# Design review: a minibinder against a Sulfuricurvum DUF4154 protein

The target is a DUF4154 domain-containing protein from Sulfuricurvum.

Target sequence: MNKIVLILLIPLLLYGTTYDATLLQIGAKIFPKVALMEKGTKERIQSTVNFVIVASPSNKAAAQRLSEIIEHQYNGILADHPLALFVVSPKEALEIKNAHSFVLLMDPDDSILPMVLEHAAKTKTLTFSFDPLLLQKGAAVSLYIGRSVKPYINLATLKQVPFTFEYGFLKLSQPY

Starting binder sequence: SPTRFKRKAKQLVKLFPDIDGLLAEKNEKGETDEVYFRKVRKKMLASGFTEDDFEWYKALYYA

Predicted complex (target, then binder):
Amino acid sequence: MNKIVLILLIPLLLYGTTYDATLLQIGAKIFPKVALMEKGTKERIQSTVNFVIVASPSNKAAAQRLSEIIEHQYNGILADHPLALFVVSPKEALEIKNAHSFVLLMDPDDSILPMVLEHAAKTKTLTFSFDPLLLQKGAAVSLYIGRSVKPYINLATLKQVPFTFEYGFLKLSQPY
Amino acid sequence: SPTRFKRKAKQLVKLFPDIDGLLAEKNEKGETDEVYFRKVRKKMLASGFTEDDFEWYKALYYA
Repeated sequence: MNKIVLILLIPLLLYGTTYDATLLQIGAKIFPKVALMEKGTKERIQSTVNFVIVASPSNKAAAQRLSEIIEHQYNGILADHPLALFVVSPKEALEIKNAHSFVLLMDPDDSILPMVLEHAAKTKTLTFSFDPLLLQKGAAVSLYIGRSVKPYINLATLKQVPFTFEYGFLKLSQPY
Repeated sequence: SPTRFKRKAKQLVKLFPDIDGLLAEKNEKGETDEVYFRKVRKKMLASGFTEDDFEWYKALYYA
């Protein structure tokens, strides 16, 4: 097999293993606003809204792209507060106690995932995911895309912390 | 099916510039939220989205 064929295959493999740009655009639009619908999160805003994207090394490019899309969408402001965006490793996320959201760009089989989820629960930090397997593992909110587009929620996670969403949010959500 | 999922997701993303354009128009002309939402609802329903999708968007707007 010559090197030209290998070069052409590499972009296709990366495309198939990375977060889809369409999903990133939907999450960027929706997840910051969903976080503001949670009472404890809203009450913890002091000066900035700290939106943390937690990325495994293989997903760092997707995380940087997500950060750029969120910045463009909200122009650095969410609910009249400056919006601070951070891209961190899973290990770095364990040291962060003042996040208003973690967006998980992690492998659902990553051995560090349970520690990240436990840390988020302990600090009452909402966890968002694009991968429904992360939702099944304990992330609080994902996306349901069927006939309608809805938040996909893990009710057990919401009760464990607990998270208190506005009533309208739960009515419009798909429970897991 | 993955094809239906991809199509719906793409339809939603295609809607974002239209809604953003309506918001820019609202701010430029000083339109009320009611006028803005009437336009957004019309656009969403015409694009194959549901009343529930519109109510979800409206909830997000006020969050």

Every structure and binding outcome here is predicted by computation rather than measured.

## 1. Phe16Tyr

Phe16Tyr, in the binder's first helix, is predicted to diminish binding relative to the starting design. Phe16 rests against target Ile26 and Lys29, whereas the mutant cannot be placed reliably on the target. The added hydroxyl may be costly to bury among these side chains, but no dependable structure confirms that. Phenylalanine stays.

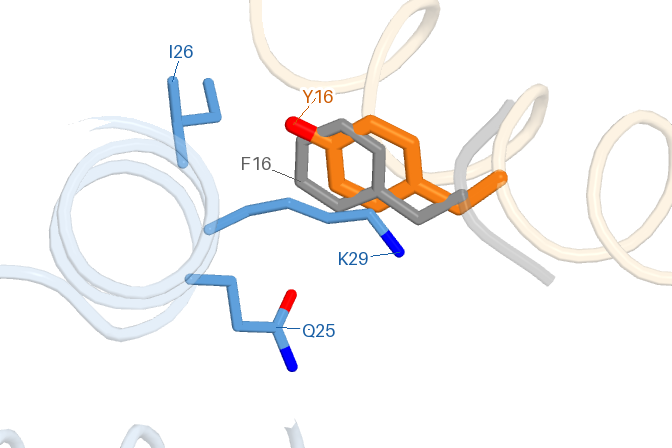
Phe16Tyr, with the old side chain in gray, the new one in orange, and target Gln25, Ile26 and Lys29 in blue. These views use one predicted model apiece and draw its polar contacts as dashes; the discussion ignores those that don't recur across predictions.

## 2. Pro2Glu

Pro2Glu, at the start of the first helix, leaves predicted binding essentially unchanged. Neither residue keeps in contact with the target. Elsewhere, binder Leu60 gains contact with target Ile30 while binder Trp56 loses target Val34, with no evident net benefit. The starting design remains the best design so far.

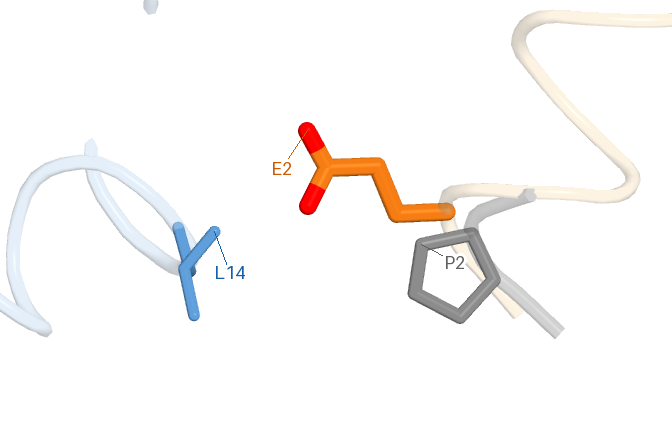
Pro2Glu on the binder, shown with target Leu14.

## 3. Ala59Leu

The Ala59Leu mutant, altered in the third helix, outperforms the starting design in silico. Alanine only grazes target Met37 and Leu172, while leucine settles against target Gly168 and Leu172. Binder Asp52 and Glu55 also pick up Leu172 as Trp56 lets go of it. The longer side chain plausibly covers nonpolar surface beyond alanine's reach, helped by the room a glycine leaves. The swap is carried forward.

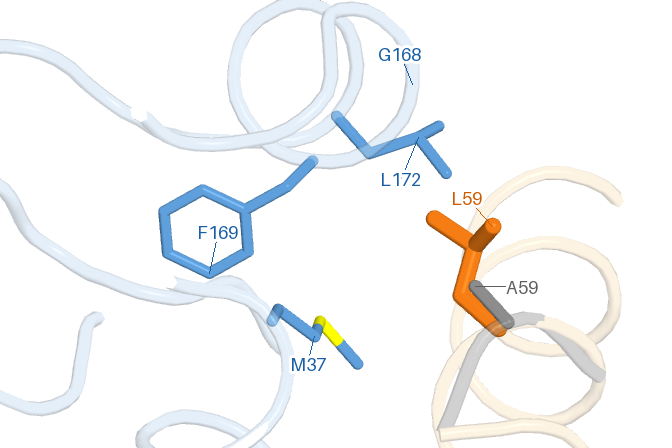
Ala59Leu beside target Met37, Gly168, Phe169 and Leu172.

## 4. Phe16Met

Phe16Met is computed to be about level with the best design so far. Methionine lies against target Ile26 and Lys29, just as phenylalanine does. A flexible nonpolar chain can apparently stand in for the ring, suggesting that hydrophobicity matters more here than aromaticity. The swap is not kept.

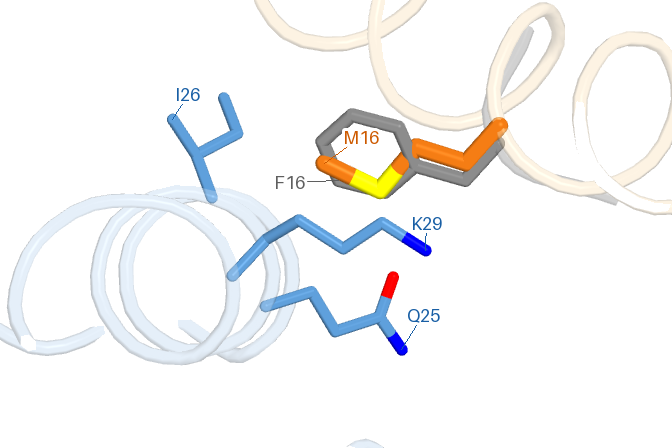
Phe16Met with target Gln25, Ile26 and Lys29.

## 5. Pro17Lys

Pro17Lys, in the first helix, is predicted to boost binding greatly. Neither residue has a lasting contact with the target, but neighboring binder Phe16 now reaches target Ile30. Proline lacks the backbone amide hydrogen that a regular helix uses, so replacing it may let the helix present Phe16 better. Whether lysine's charge contributes is untested. This mutant, which also carries Leu59, becomes the best design so far.

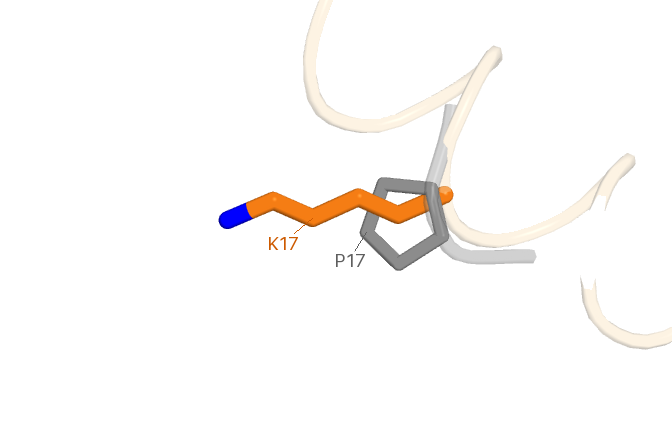
Pro17Lys, with no target residue near enough to be drawn.

## 6. Val13His

The calculation strongly disfavors Val13His, another first-helix swap. Histidine meets the same target residues as valine, Thr22, Gln25 and Ile26, but binder Lys8 loses its hydrogen bond to the backbone of target Arg147. The larger, more polar ring may fit poorly against the target helix and shift the binder. Valine is retained.

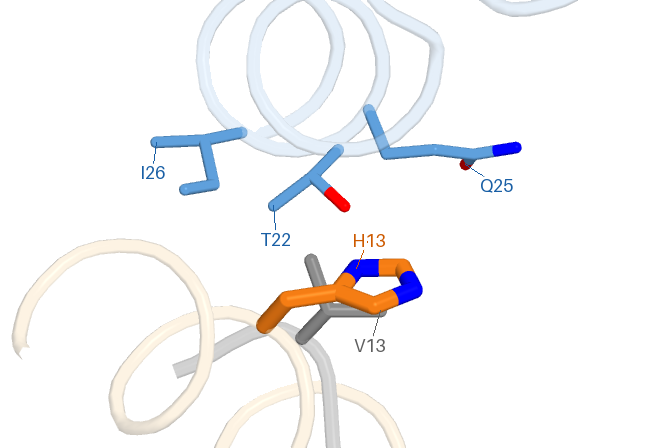
Val13His facing target Thr22, Gln25 and Ile26.

## 7. Ala9Leu

Ala9Leu, in the first helix, is computed to be unfavorable. Alanine lightly brushes target Thr22, Ile26 and Ile145; leucine presses against these and target Leu23, and binder Thr50 gains a hydrogen bond to target Ser148. The added contacts do not explain the decline, though the space may be too tight for leucine. Alanine stays.

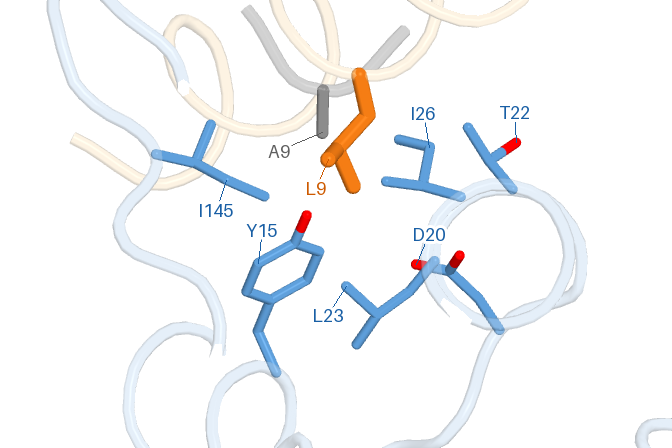
Ala9Leu among target Tyr15, Asp20, Thr22, Leu23, Ile26 and Ile145.

## 8. Trp56Gln

With Trp56Gln in the third helix, the binder underperforms in silico by a wide margin. Tryptophan contacts a nonpolar patch formed by target Ile30, Val34, Met37, Pro151 and Phe169. Glutamine instead hydrogen-bonds to the backbone of target Leu172, while binder Glu55 and Leu59 lose their contact with that leucine. Binder Tyr61 gains a backbone hydrogen bond to target Lys33. Satisfying the glutamine amide may disturb the packing nearby, and the swap is dropped.

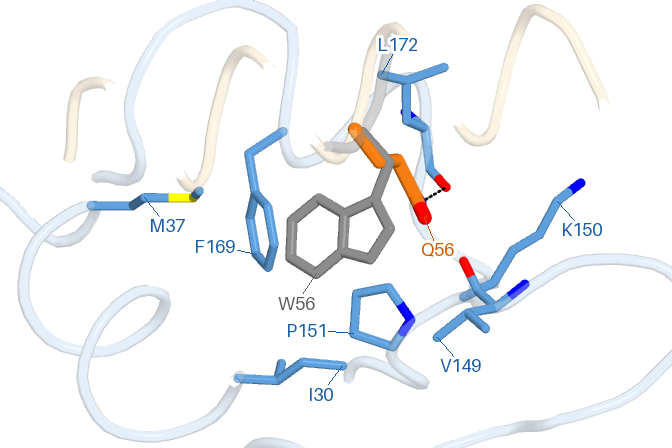
Trp56Gln with target Ile30, Met37, Val149, Lys150, Pro151, Phe169 and Leu172.

## 9. Ala9Tyr

Ala9Tyr is predicted to diminish binding sharply. Like leucine, tyrosine engages target Thr22, Leu23, Ile26 and Ile145. However, binder Lys8 and Asp53 lose their hydrogen bonds to the backbone of target Arg147 and Val149, respectively, and Asp53 parts from target Ser148. The ring may act as a wedge that lifts the binder from this stretch of the target. Ala9 is kept.

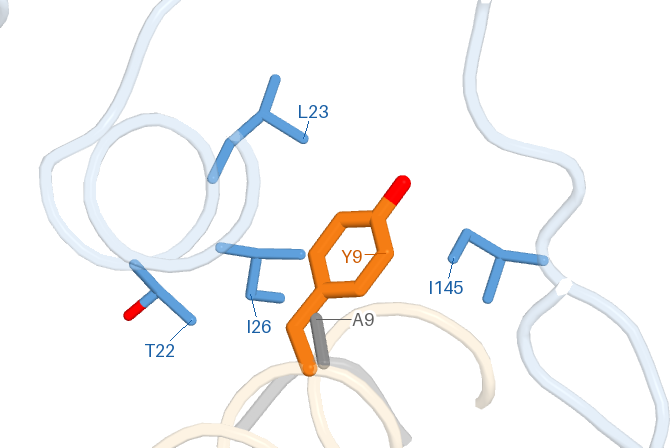
Ala9Tyr next to target Thr22, Leu23, Ile26 and Ile145.

## 10. Phe5Ala

Phe5Ala, early in the first helix, makes no appreciable difference to computed binding. Phenylalanine leans on target Leu23 and Ile145, whereas alanine scarcely reaches Ile145. Binder Ala9 now sits against that isoleucine and binder Lys8 against target Arg147, which may compensate. The ring looks dispensable, although the best design so far keeps it.

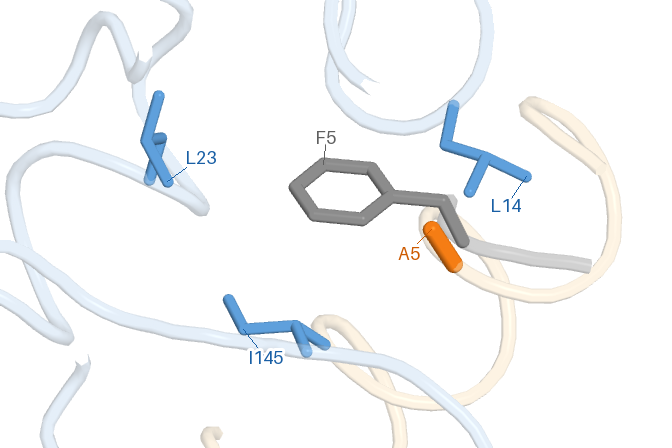
Phe5Ala with target Leu14, Leu23 and Ile145.

## 11. Phe16Lys

Phe16Lys is heavily disfavored by the calculation. In the best design so far, Phe16 lies against target Lys29 and Ile30; the mutant yields no trustworthy bound arrangement. Lysine would bring a positive charge to a nonpolar contact beside another lysine, a likely penalty. That reading agrees with methionine being tolerated and the more polar tyrosine being disfavored. Phe16 remains.

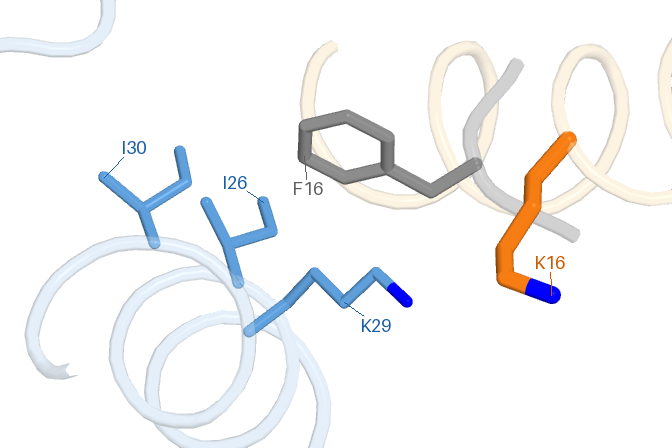
Phe16Lys shown with target Ile26, Lys29 and Ile30.

## 12. Asp53Met

The third-helix mutant Asp53Met roughly matches the best design so far in silico. Aspartate touches target Ser148 and hydrogen-bonds to the backbone of target Val149, while methionine makes a nonpolar contact with Val149. Binder Trp56 trades target Val34 and Met37 for Lys150 and Leu172, and binder Lys8 loses its bond to target Arg147. New packing may offset the lost hydrogen bonds, so neither bond appears essential. The swap is not adopted.

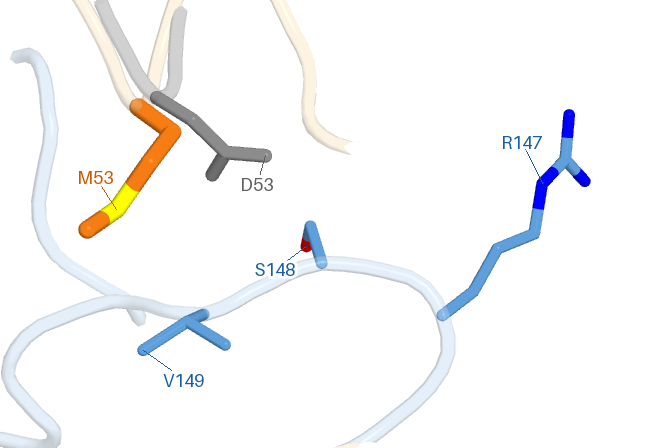
Asp53Met alongside target Arg147, Ser148 and Val149.

## 13. Ala9Phe

Ala9Phe is computed to be highly unfavorable. The ring contacts target Thr22, Leu23, Ile26 and Ile145, but binder Phe16 loses target Ile30 and binder Asp53 loses its bond to the backbone of target Val149. Since phenylalanine fares as poorly as tyrosine, bulk is a likelier cause than the hydroxyl. Alanine again stays.

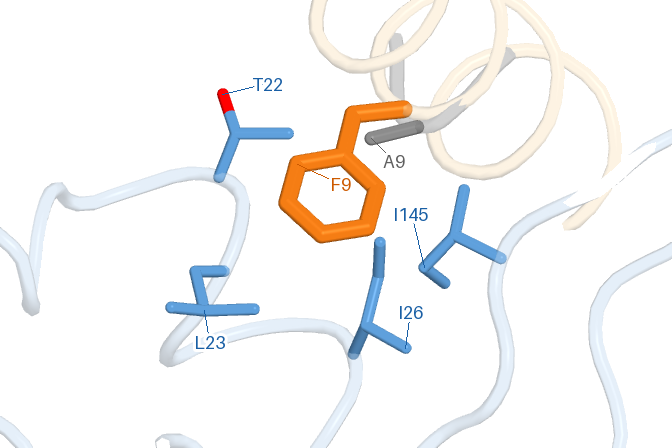
Ala9Phe amid target Thr22, Leu23, Ile26 and Ile145.

## 14. Trp56Val

The calculation neither favors nor disfavors Trp56Val. Valine gives up tryptophan's nonpolar patch and contacts target Leu172. Binder Phe16 gains target Ile26 and binder Thr50 hydrogen-bonds to target Ser148, while binder Asp52 and Leu60 lose target Leu172 and Ile30, respectively. Losing the indole therefore seems insufficient to explain the glutamine result. Trp56 stays in the best design so far.

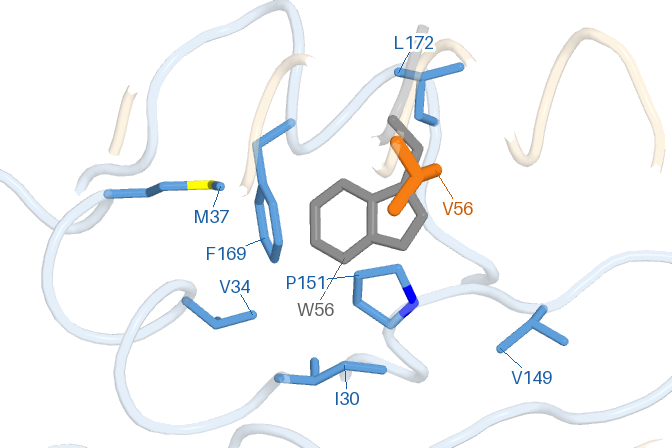
Trp56Val with target Ile30, Val34, Met37, Val149, Pro151, Phe169 and Leu172.

## 15. Glu28Ala

Glu28Ala has a negligible effect on predicted binding. Neither side chain at this first-helix position engages the target consistently, and the other contacts are unchanged. The charge appears to matter little to the interface, and the swap is set aside.

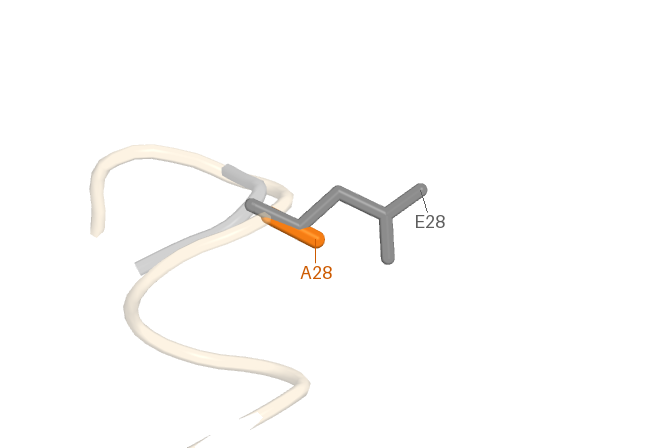
Glu28Ala, too far from the target for any of its residues to be drawn.

## 16. Trp56Ser

Trp56Ser is computed to be neutral. Serine only skims target Val149 and Leu172, and no new contacts elsewhere account for this tolerance. Tryptophan's broad contact may come with a cost of fitting its bulk. Because serine is polar too, glutamine's penalty probably reflects its particular reach and bonding rather than polarity alone. Serine is not carried forward.

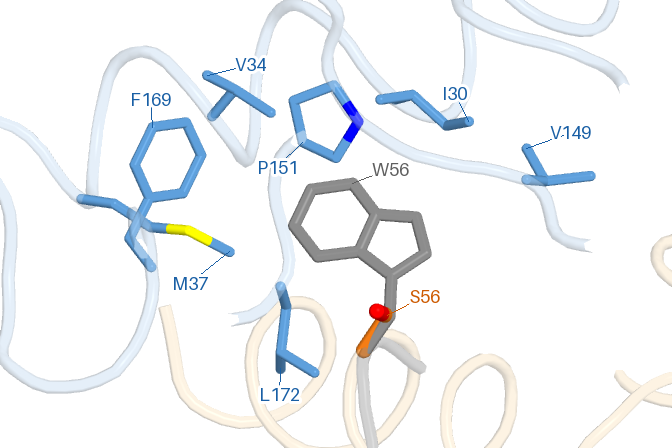
Trp56Ser near target Ile30, Val34, Met37, Val149, Pro151, Phe169 and Leu172.

## 17. Trp56Phe

Trp56Phe is favored by the calculation. Phenylalanine keeps contact with target Ile30, Val34 and Pro151 while releasing Met37 and Phe169. Binder Leu59 now reaches target Met37, and binder Thr50 rests on target Arg147 and hydrogen-bonds to Ser148. The smaller ring may let the binder settle more closely while preserving packing that valine and serine cannot supply. The swap joins Lys17 and Leu59 in the best design so far.

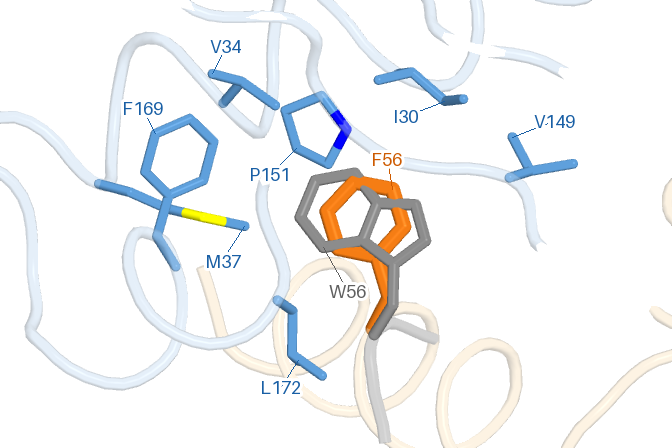
Trp56Phe shown with target Ile30, Val34, Met37, Val149, Pro151, Phe169 and Leu172.

## 18. Thr3Ser

Predicted binding holds steady with Thr3Ser, near the start of the first helix. Neither residue forms a persistent contact with the target, so removing a methyl group here has little to act on. Threonine is retained.

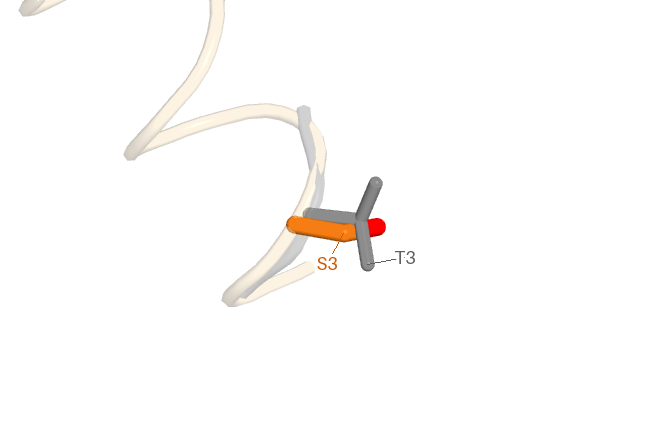
Thr3Ser, with no target residue within drawing distance.

## 19. Leu12Met

Leu12Met, in the first helix, performs on a par with the best design so far in silico. Both side chains span target Ile26 and Val149. Their similar size and nonpolar character probably make them interchangeable here, and leucine stays.

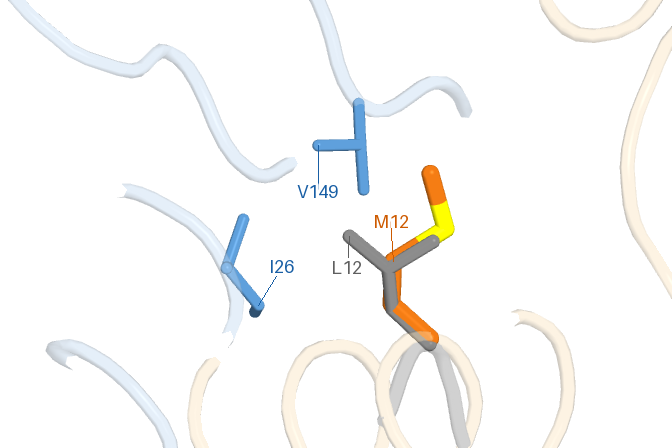
Leu12Met with target Ile26 and Val149.

## The resulting design

The best design overall is mutant 17, which combines Pro17Lys, Trp56Phe and Ala59Leu. It far outperforms the starting design in silico, and its interface is predicted with confidence.

Final binder sequence: SPTRFKRKAKQLVKLFKDIDGLLAEKNEKGETDEVYFRKVRKKMLASGFTEDDFEFYKLLYYA

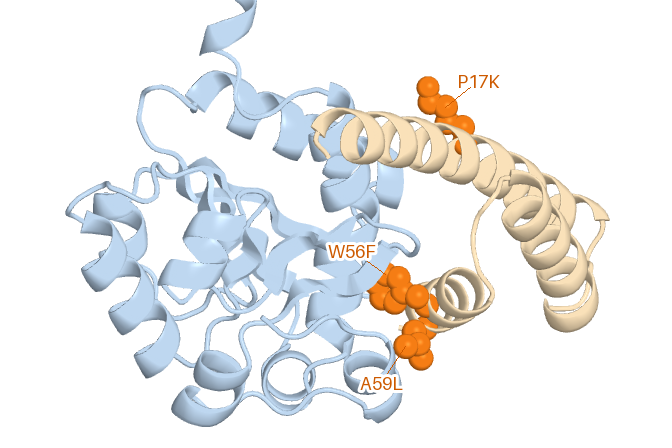
The final complex, with the target in pale blue, the binder in pale orange, and the changed side chains Lys17, Phe56 and Leu59 as orange spheres.

## What this target wants from a binder

The predictions favor a largely nonpolar interface carried by the binder's first and third helices. On the first, position 12 suits leucine or methionine against target Ile26 and Val149, and position 16 suits phenylalanine or methionine beside target Lys29. Position 9 does best with alanine, and position 13 prefers compact valine to histidine. At position 17, lysine is strongly favored over proline, probably through the shape of the helix.

On the third helix, the predictions favor phenylalanine at position 56, against target Ile30, Val34 and Pro151, and leucine at 59, against target Met37, Gly168 and Leu172. Binder Leu60 and Ala63 extend the interface over target Lys33 and Met37. Polar contacts include a salt bridge from binder Asp20 to target Lys29 and hydrogen bonds from binder Lys8, Thr50 and Asp53 to target residues 147 to 149. Of these supporting residues, only Asp53 is tested, and it tolerates methionine. The swaps at binder positions 2, 3, 5 and 28 change little.

The calculations argue against bulky side chains at binder position 9, histidine at 13, tyrosine or lysine at 16, proline at 17 and glutamine at 56. They favor side chains sized to the available space, even when a larger one would touch more of the target.